# Varying a nanobody against a RovC-like domain

The surface covered by this nanobody was largely helical, a patch of leucine, isoleucine and tyrosine side chains bordered by charged residues. It belonged to a bacterial target, the T6SS transcription factor RovC-like DNA binding domain-containing protein.

Target sequence: MSLSGAPSKDTSLVSPSNSLPIKDVAPSEPHVTEYDREHITIYLRLLDAAEDKASWEEAAQIVLGIDPAREPERARRAHETHLARARWLSAKGYRDLLREG

Starting nanobody: QVQLQESGGGLVQPGGSLRLSCAASGFGNGLARYSWVRQAPGEGREWVSSIIGMDGSTYYADSVKGRFTIARDNVKNTLYLLMDSLKSDDTAVYYCAKGMFLYPDSLEFDYWGQGTQVTVSS

A model of the two together, with the target as the first chain:
Amino acid sequence: MSLSGAPSKDTSLVSPSNSLPIKDVAPSEPHVTEYDREHITIYLRLLDAAEDKASWEEAAQIVLGIDPAREPERARRAHETHLARARWLSAKGYRDLLREG
Amino acid sequence: QVQLQESGGGLVQPGGSLRLSCAASGFGNGLARYSWVRQAPGEGREWVSSIIGMDGSTYYADSVKGRFTIARDNVKNTLYLLMDSLKSDDTAVYYCAKGMFLYPDSLEFDYWGQGTQVTVSS
């Protein structure tokens, strides 16, 4: 299987989301969790998608790998909670990730 | 869909100055690191400079400290590399790149531009 470098990593390769399971609900702890550390790239991509004004359906499909047509409730909840978590990390939780680790 | 497009490269004399620009969407992402990386002919990629999205912290490779300045303009959605006191060793293709904020000098990025050539020659 010869994969082109031009297509999106999510289209041509097993994405990081397939290698690291996505919970249906993102963490809500007041501190950065192990799950958060393992999924920082997912949070980055969700923030980029929101900046691009992507729909929740597009973000859930492309970033989280959850088909909104097949699993609309799961996709919406996963997107909503992970985007909220990404925003929290961007505003506050970032400090925990910059500590020596 | 993040798009990165560099411009401003060219031919310049030693001791000269040049400003590179990178048009990018999404400079408001606080979890991002925006960087310049260069690759000289026949060599591996070399990290040059980074700026952190959230707090604007800047980092420079030792080889460019005091000569190069990374900056961003969130209104124009543009990343800059201001290069002064250019040397022949600065000749390279310069790439704009975006990745997660950990390890400012990492070469791991989620998004890369296509590159712009800088040639420092007498």
């Amino acid at each position: 299987m010869s994969l082109s470098g031009a297509p999106s990593k999510d289209t041509s390769l097993v994405s990081p989301s397939n290698s690291l399971p996505i919970k249906d609900v993102a963490p809500s702890e007041p501190h950065v969790t192990e799950y958060d550390r393992e999924h920082i790239t997912i949070y980055l991509r969700l923030l980029d998608a929101a900046e691009d004004k992507a729909s929740w359906e597009e973000a859930a499909q492309i970033v989280l790998g959850i088909d909104p047509a097949r699993e609309p409730e799961r996709a919406r909840r996963a997107h909503e909670t992970h985007l909220a978590r990404a925003r929290w990390l961007s505003a506050k939780g970032y400090r925990d990730l910059l500590r020596e680790g | 869909q993040v798009q990165l497009q560099e411009s401003g490269g060219g031919l310049v004399q030693p001791g000269g100055s040049l400003r590179l620009s990178c048009a990018a969407s999404g400079f408001g992402n606080g979890l991002a690191r925006y960087s310049w990386v260069r690759q000289a002919p026949g060599e591996g990629r070399e990290w040059v400079s980074s700026i952190i999205g959230m707090d604007g912290s800047t980092y420079y490779a030792d080889s460019v400290k005091g000569r190069f300045t990374i900056a961003r303009d969130n209104v124009k959605n543009t990343l800059y590399l201001l290069m002064d006191s250019l040397k022949s060793d600065d000749t390279a293709v310069y790439y704009c790149a975006k990745g997660m904020f950990l390890y400012p000098d990492s070469l791991e990025f989620d998004y890369w531009g296509q590159g712009t050539q800088v040639t420092v020659s007498s």

All structures and outcomes were computed, not measured. Residues are numbered sequentially along each chain, without an antibody numbering scheme. Each candidate was made from the parent sequence, meaning the best design up to that point.

1. The first candidate combined N29D and G99L. In the binder's CDR1 loop, Asn29 hydrogen-bonded to target Asp48 and the backbone of target Leu44, while Gly99 in CDR3 grazed that leucine. With both swaps in place, the binder was predicted to fall far short of the parent sequence. No reliable binding arrangement emerged. Charge repulsion at 29 or crowding at 99 could have been responsible.

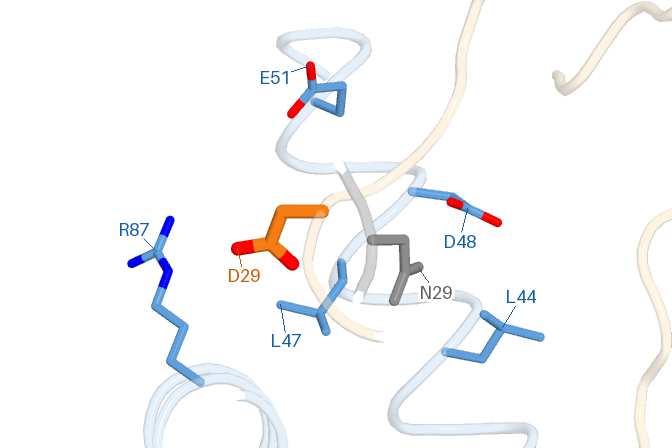
N29D on the parent's pose near target Leu44, Leu47 and Asp48, with the old side chain gray, the new one orange and target residues blue. In every panel, a dashed line is a polar contact in that particular model; a bond that most other predictions lack is treated as absent in the text.

2. M54I and M100I replaced two binder methionines, one in CDR2 against target Ser90 and Tyr94, the other in CDR3 against target Ile40. The candidate was modelled as the stronger binder and became the parent sequence. Ile54 kept the same partners, while Ile100 added target Thr41 and Leu44. Branched, less flexible side chains may have fitted better, though neither swap was tested alone.

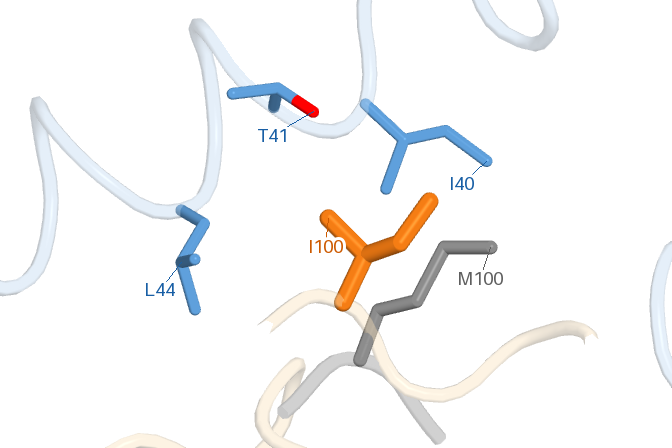
M100I beside target Ile40, Thr41 and Leu44.

3. G99A added a methyl group where the binder's Gly99 skimmed target Leu44. Grafting it onto the parent sequence greatly loosened the predicted grip. The binder could not be placed with confidence, suggesting that this position lacked room for a side chain or needed a backbone shape that glycine adopts most easily.

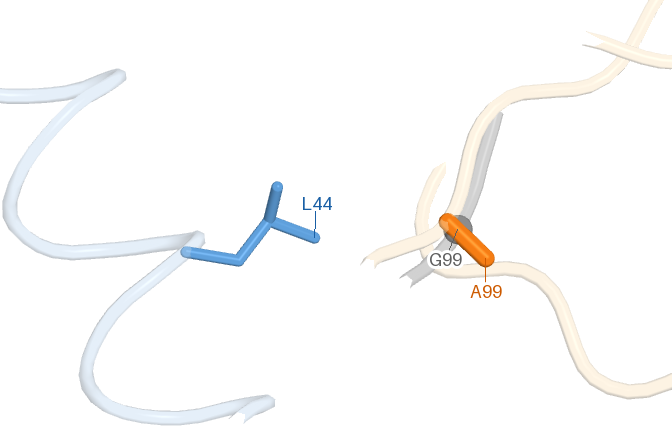
G99A on the parent's pose, next to target Leu44.

4. K98R, I100V and D110E were conservative CDR3 swaps. Lys98 formed a salt bridge with target Asp48, Ile100 met target Ile40, Thr41 and Leu44, and Asp110 touched target Leu44 and paired with target Arg45. The candidate looked like a better binder in the prediction and was carried forward. Both bridges persisted, Val100 kept the same partners and Glu110 reached target Thr41, although the binder's Val2 and Tyr111 lost contacts with target Asp48. The longer charged side chains may have spanned their gaps more comfortably.

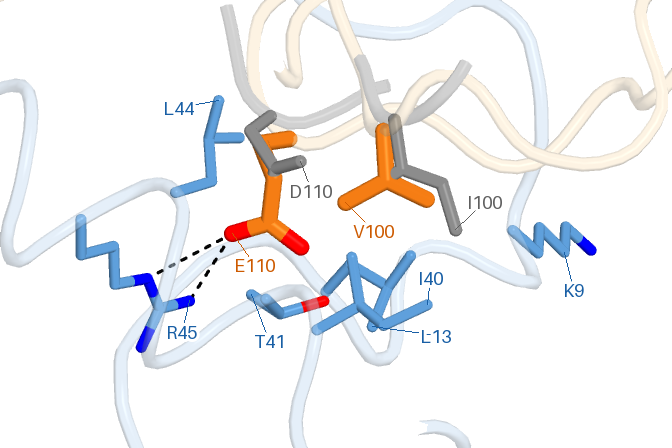
I100V and D110E with target Ile40, Thr41, Leu44 and Arg45.

5. L31R, I54V and F101Y altered all three loops. The binder's Leu31 nestled among target Tyr43, Leu44, Leu47, Leu89 and Ser90, Ile54 met target Tyr94, and Phe101 lay against target Tyr94, Leu97 and Leu98. The swaps were predicted to render the binder far less sticky. No dependable complex was obtained. Burying arginine's charge in a hydrophobic pocket seemed the likeliest cause.

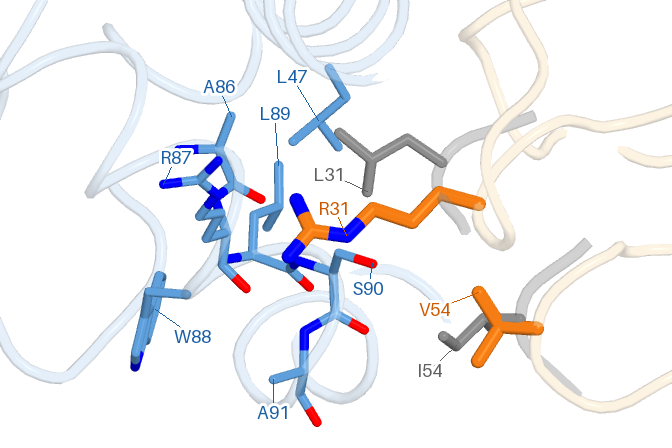
L31R and I54V on the parent's pose, near target Leu47, Leu89 and Ser90.

6. R98Y, E108M and F109W came next. The binder's Arg98 paired with target Asp48, whereas its Glu108 and Phe109 had no lasting target partners. With these swaps, the modelled binder appeared to underperform the parent sequence by a wide margin. Its placement was uncertain. Tyrosine could not have preserved the salt bridge, though the other swaps might also have disturbed CDR3.

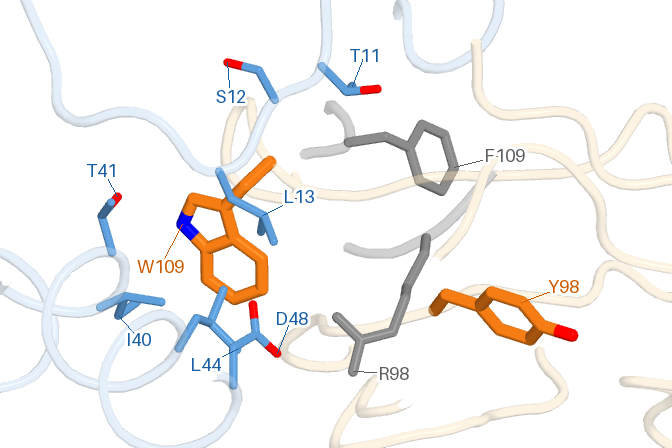
R98Y and F109W with target Ile40, Thr41, Leu44 and Asp48.

7. G30L gave a side chain to a CDR1 glycine that only brushed target Ser90. This candidate was the stronger predicted binder and became the parent sequence. Leu30 still only brushed that serine, and the binder's Glu110 lost its bridge to target Arg45, so the contacts did not explain the gain. Replacing glycine may have steadied the loop.

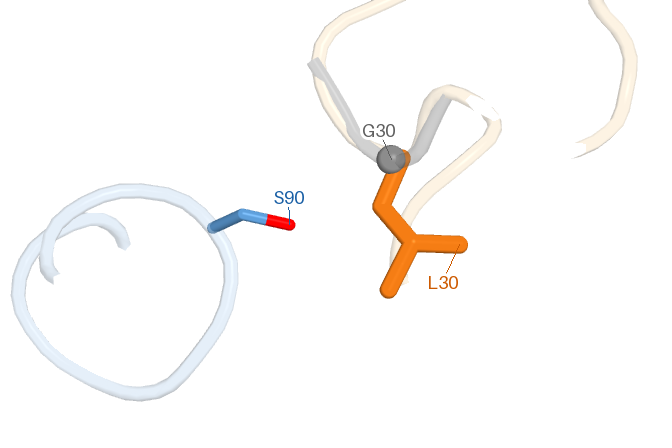
G30L beside target Ser90.

8. L30P, V100I and Y111T were combined. The binder's Leu30 grazed target Ser90, Val100 rested on target Ile40, Thr41 and Leu44, and Tyr111 skimmed target Arg45 and Asp48. Adding the swaps improved the computed grip, and all three were kept. In a shifted pose, Pro30 settled against target Leu47 and Ser90, Ile100 met target Ile40 and Thr41, and Thr111 had no regular partner. The binder's Asn29 gained contact with target Leu44, and its Glu110 bridge returned. Proline may have held CDR1 in a suitable shape, but its share was not isolated.

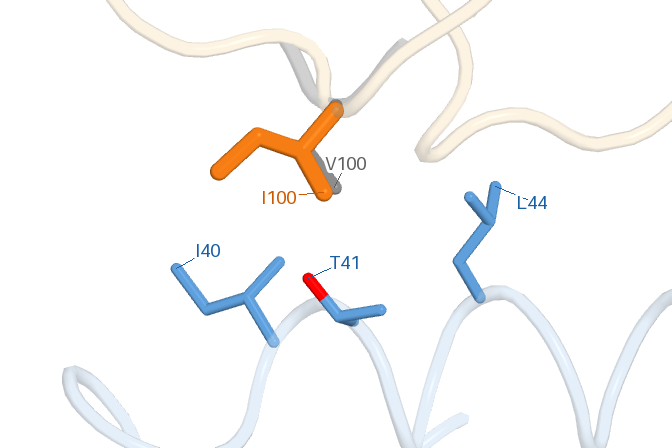
V100I with target Ile40, Thr41 and Leu44.

9. N29Y, L31W and G99V enlarged three binder residues around target Leu44: the hydrogen-bonding Asn29, the pocket-filling Leu31 and the lightly touching Gly99. The candidate looked like a far worse binder in the model. It found no convincing pose, plausibly because a closely fitted region could not take the extra bulk.

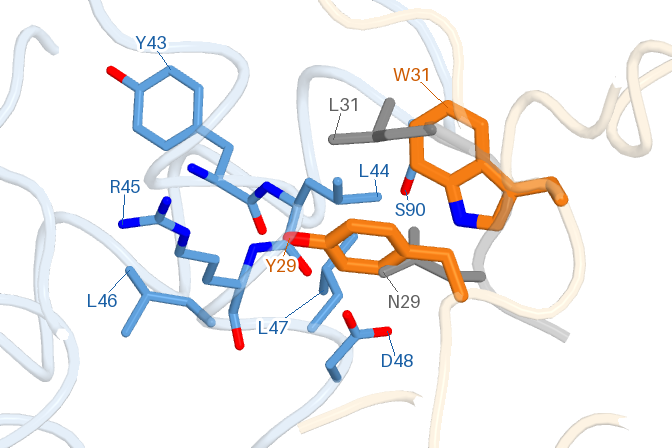
L31W and N29Y on the parent's pose, near target Tyr43, Leu44, Leu47 and Asp48.

10. T111Q changed a CDR3 threonine that had no consistent target contact. The swap left the binder no more or less sticky by prediction, and it was not kept. The pose moved, but Gln111 also found no partner, suggesting that neither polar side chain contributed much.

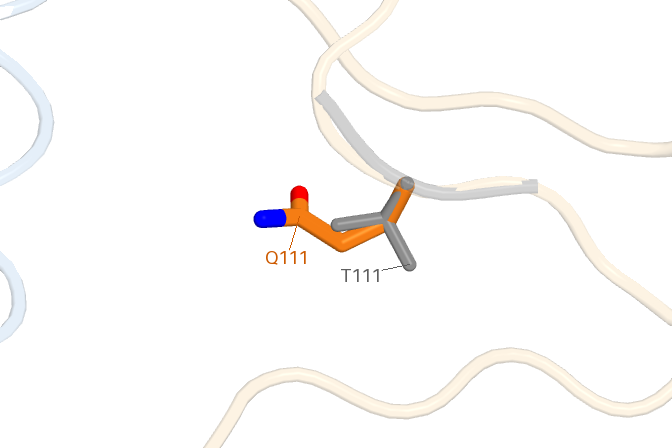
T111Q, with the parent laid onto the candidate's pose.

11. N29D was now tried alone. The binder's Asn29 lay against target Leu44 and Leu47, hydrogen-bonding to the former's backbone and to target Asp48. With aspartate in place, the binder was expected to perform far below the parent sequence. No trustworthy complex emerged. Aspartate is nearly the same size as asparagine, so the likely problems were the lost hydrogen-bond donor and a negative charge beside target Asp48.

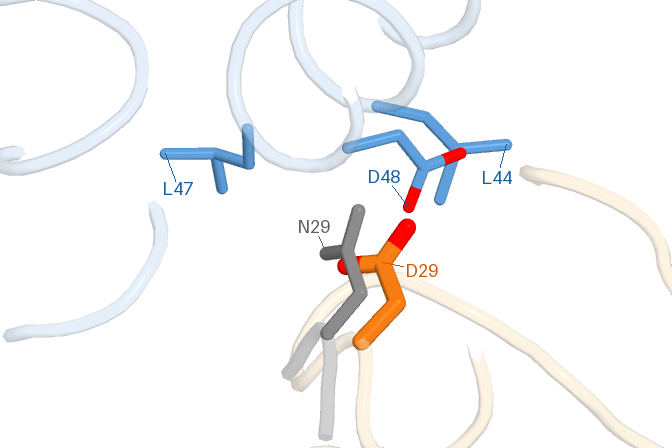
N29D on the parent's pose, with target Leu44, Leu47 and Asp48.

12. G26K, I100M and L102R were made together. Gly26 in CDR1 grazed target Asp48, Ile100 met target Ile40 and Thr41, and Leu102 in CDR3 leaned on target Ile40 and Leu97. The candidate was the weaker predicted binder. Its pose shifted, with Lys26 bridging to target Asp52 and Arg102 to target Glu100. However, Arg102 also approached the like-charged target Arg37, Met100 retained only target Ile40, and packing was lost elsewhere. The new salt bridges apparently could not repay those costs.

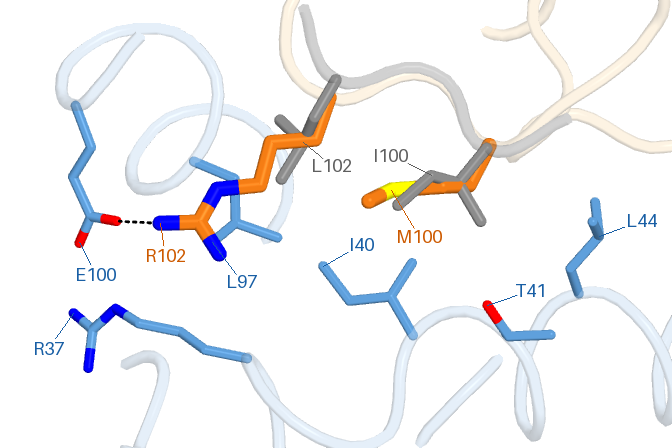
L102R and I100M with target Arg37, Ile40, Leu97 and Glu100.

13. I100L and E110D changed two binder residues touching target Thr41, of which Ile100 also met target Ile40 and Glu110 paired with target Arg45. Grafting them onto the parent sequence loosened the modelled grip. The binder moved, Leu100 traded target Thr41 for Leu44, and Asp110 made no bridge. The binder's Phe101 and Leu102 both left target Ile40. Different branching and a shorter acid may together have unseated CDR3.

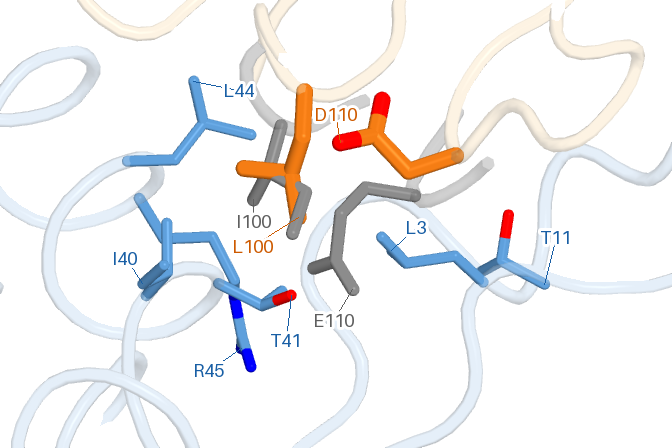
I100L and E110D with target Ile40, Thr41, Leu44 and Arg45.

14. R98N, L107F and E110Q all lay in CDR3. Arg98 and Glu110 bridged to target Asp48 and Arg45, respectively, while Leu107 had no stable target contact. The candidate looked like a much poorer binder in the calculation. Its position on the target was unresolved, and neutralizing both bridging residues was the simplest explanation.

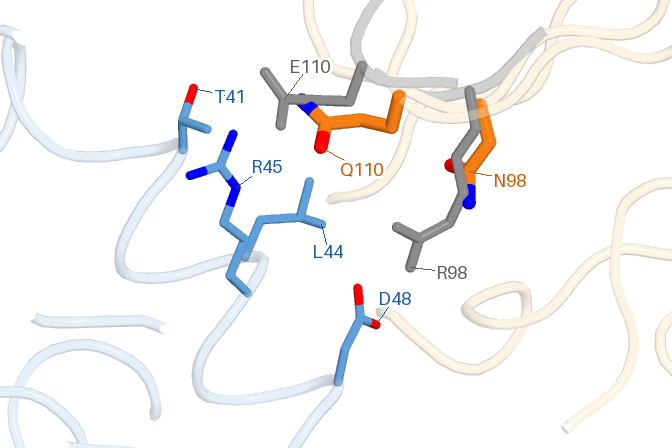
E110Q and R98N on the parent's pose, near target Arg45 and Asp48.

15. I52R, I100F and E110D followed. Ile52 in CDR2 had no regular partner, Ile100 sat on target Ile40 and Thr41, and Glu110 engaged target Thr41 and Arg45. The swaps made the binder far less sticky in the prediction. In an altered pose, Arg52 just reached target Leu98, Phe100 met target Ile40 and Leu97, and Asp110 formed no bridge. The ring may have displaced the binder's Phe101 and Leu102 from target Ile40, although both also lost that contact in candidate 13, which shared E110D.

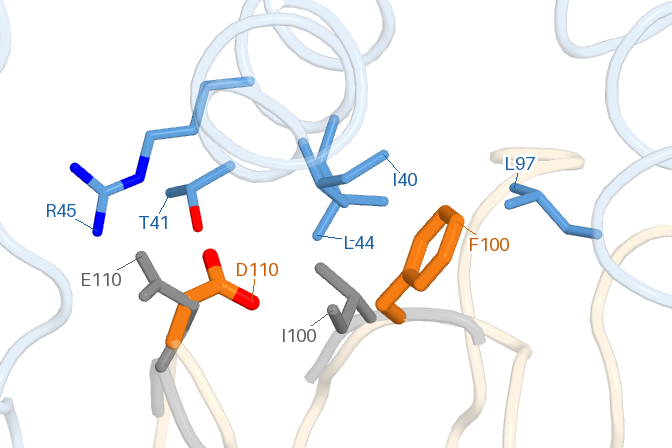
I100F and E110D with target Ile40, Thr41, Arg45 and Leu97.

16. G26N, L31T and I54R introduced polar side chains. The binder's Gly26 skimmed target Asp48, Leu31 filled its hydrophobic pocket, and Ile54 rested against target Ser90 and Tyr94. With these swaps, the binder was predicted to trail far behind the parent sequence. The pose changed, leaving Asn26 unpartnered, Thr31 scarcely reaching target Leu47 and Ser90, and Arg54 grazing target Glu51. The binder's Asn29 lost its hydrogen bond to target Leu44. An underfilled pocket probably contributed.

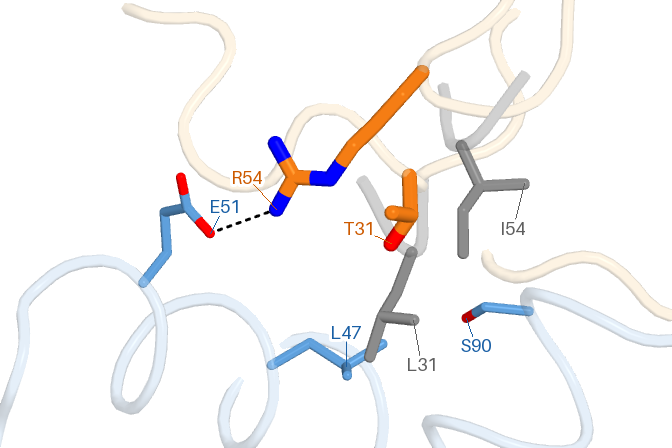
L31T and I54R near target Leu47, Glu51 and Ser90, with the parent laid onto the candidate's pose.

17. L31Y and L107F put aromatic rings in place of two binder leucines, the first in the pocket by target Tyr43 and Leu89, the second without a steady partner. The candidate was computed to be by far the weaker binder. No reliable pose was found. Tyrosine was probably too large or too polar for the pocket, although L107F could not be excluded as a cause.

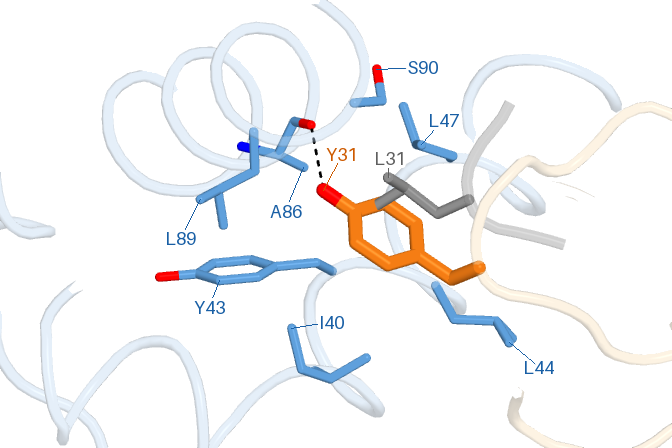
L31Y among target Tyr43, Leu44, Leu47, Leu89 and Ser90.

18. N29Y, I54W and R98K changed the binder's Asn29 and Arg98, both partners of target Asp48, and its Ile54, which met target Ser90 and Tyr94. Adding them sharply loosened the predicted grip, and the complex could not be modelled confidently. Lysine had formed the salt bridge in the starting design, so suspicion fell mainly on the two bulky rings.

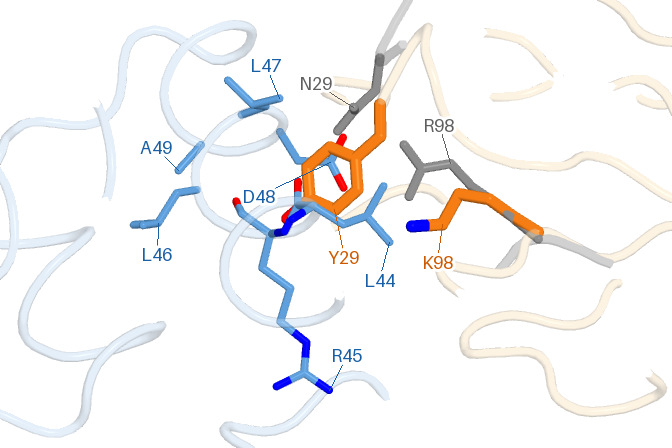
N29Y and R98K on the parent's pose, near target Leu44, Leu47 and Asp48.

19. A32S added a hydroxyl to a CDR1 alanine in slight contact with target Leu44. In the model, the candidate looked neither better nor worse than the parent sequence, which was retained. Ser32 touched that leucine just as lightly, so the hydroxyl seemed tolerated but unused.

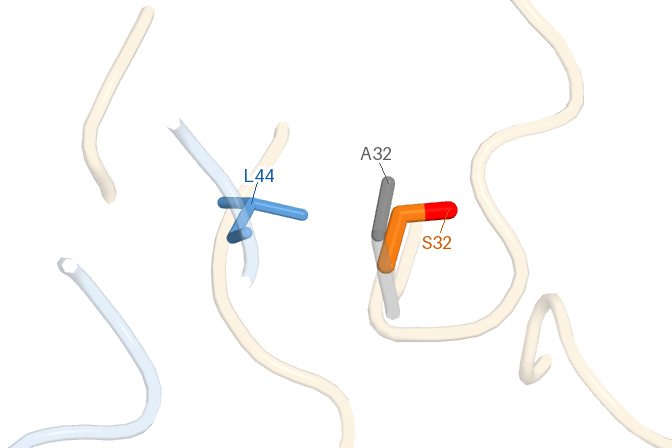
A32S beside target Leu44.

The best design overall was candidate 8, predicted to bind far better than the start. It carried G30P, M54I, K98R, M100I, D110E and Y111T.

Final nanobody: QVQLQESGGGLVQPGGSLRLSCAASGFGNPLARYSWVRQAPGEGREWVSSIIGIDGSTYYADSVKGRFTIARDNVKNTLYLLMDSLKSDDTAVYYCARGIFLYPDSLEFETWGQGTQVTVSS

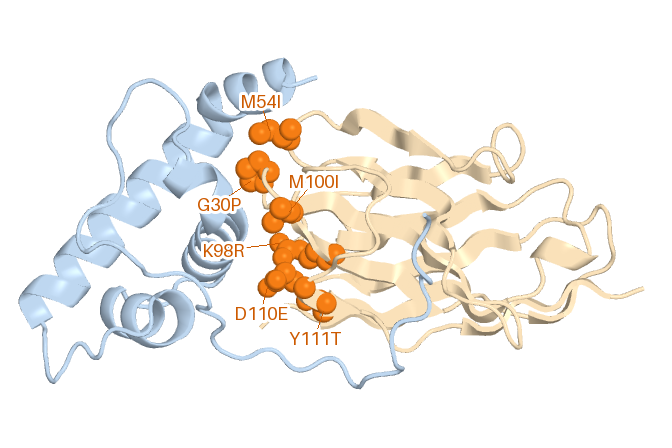
The final complex, with the target pale blue, the binder pale orange and side chains that differ from the start as orange spheres.

Against this target, the predictions favored a closely fitted CDR1: Asn29 to hydrogen-bond with target Leu44 and Asp48, Pro30 against target Leu47 and Ser90, and Leu31 in the hydrophobic pocket. Nonpolar binder residues covered the adjoining surface, with Ile54 on target Tyr94, a beta-branched residue at 100 on target Ile40 and Thr41, and Phe101 and Leu102 across target Ile40 and Leu97. Long, complementary charges completed the interface, with Arg98 facing target Asp48 and Glu110 facing target Arg45. Binder positions 32 and 111 tolerated the modest polar swaps tried there.

The clearest things to avoid, each shown by a single swap, were an acid at binder position 29 and even a small side chain at 99. With less certainty, because the swaps came in groups, the predictions also disfavored charged, small polar or aromatic residues at 31, aromatic rings at 29 and 100, and loss of the positive charge at 98.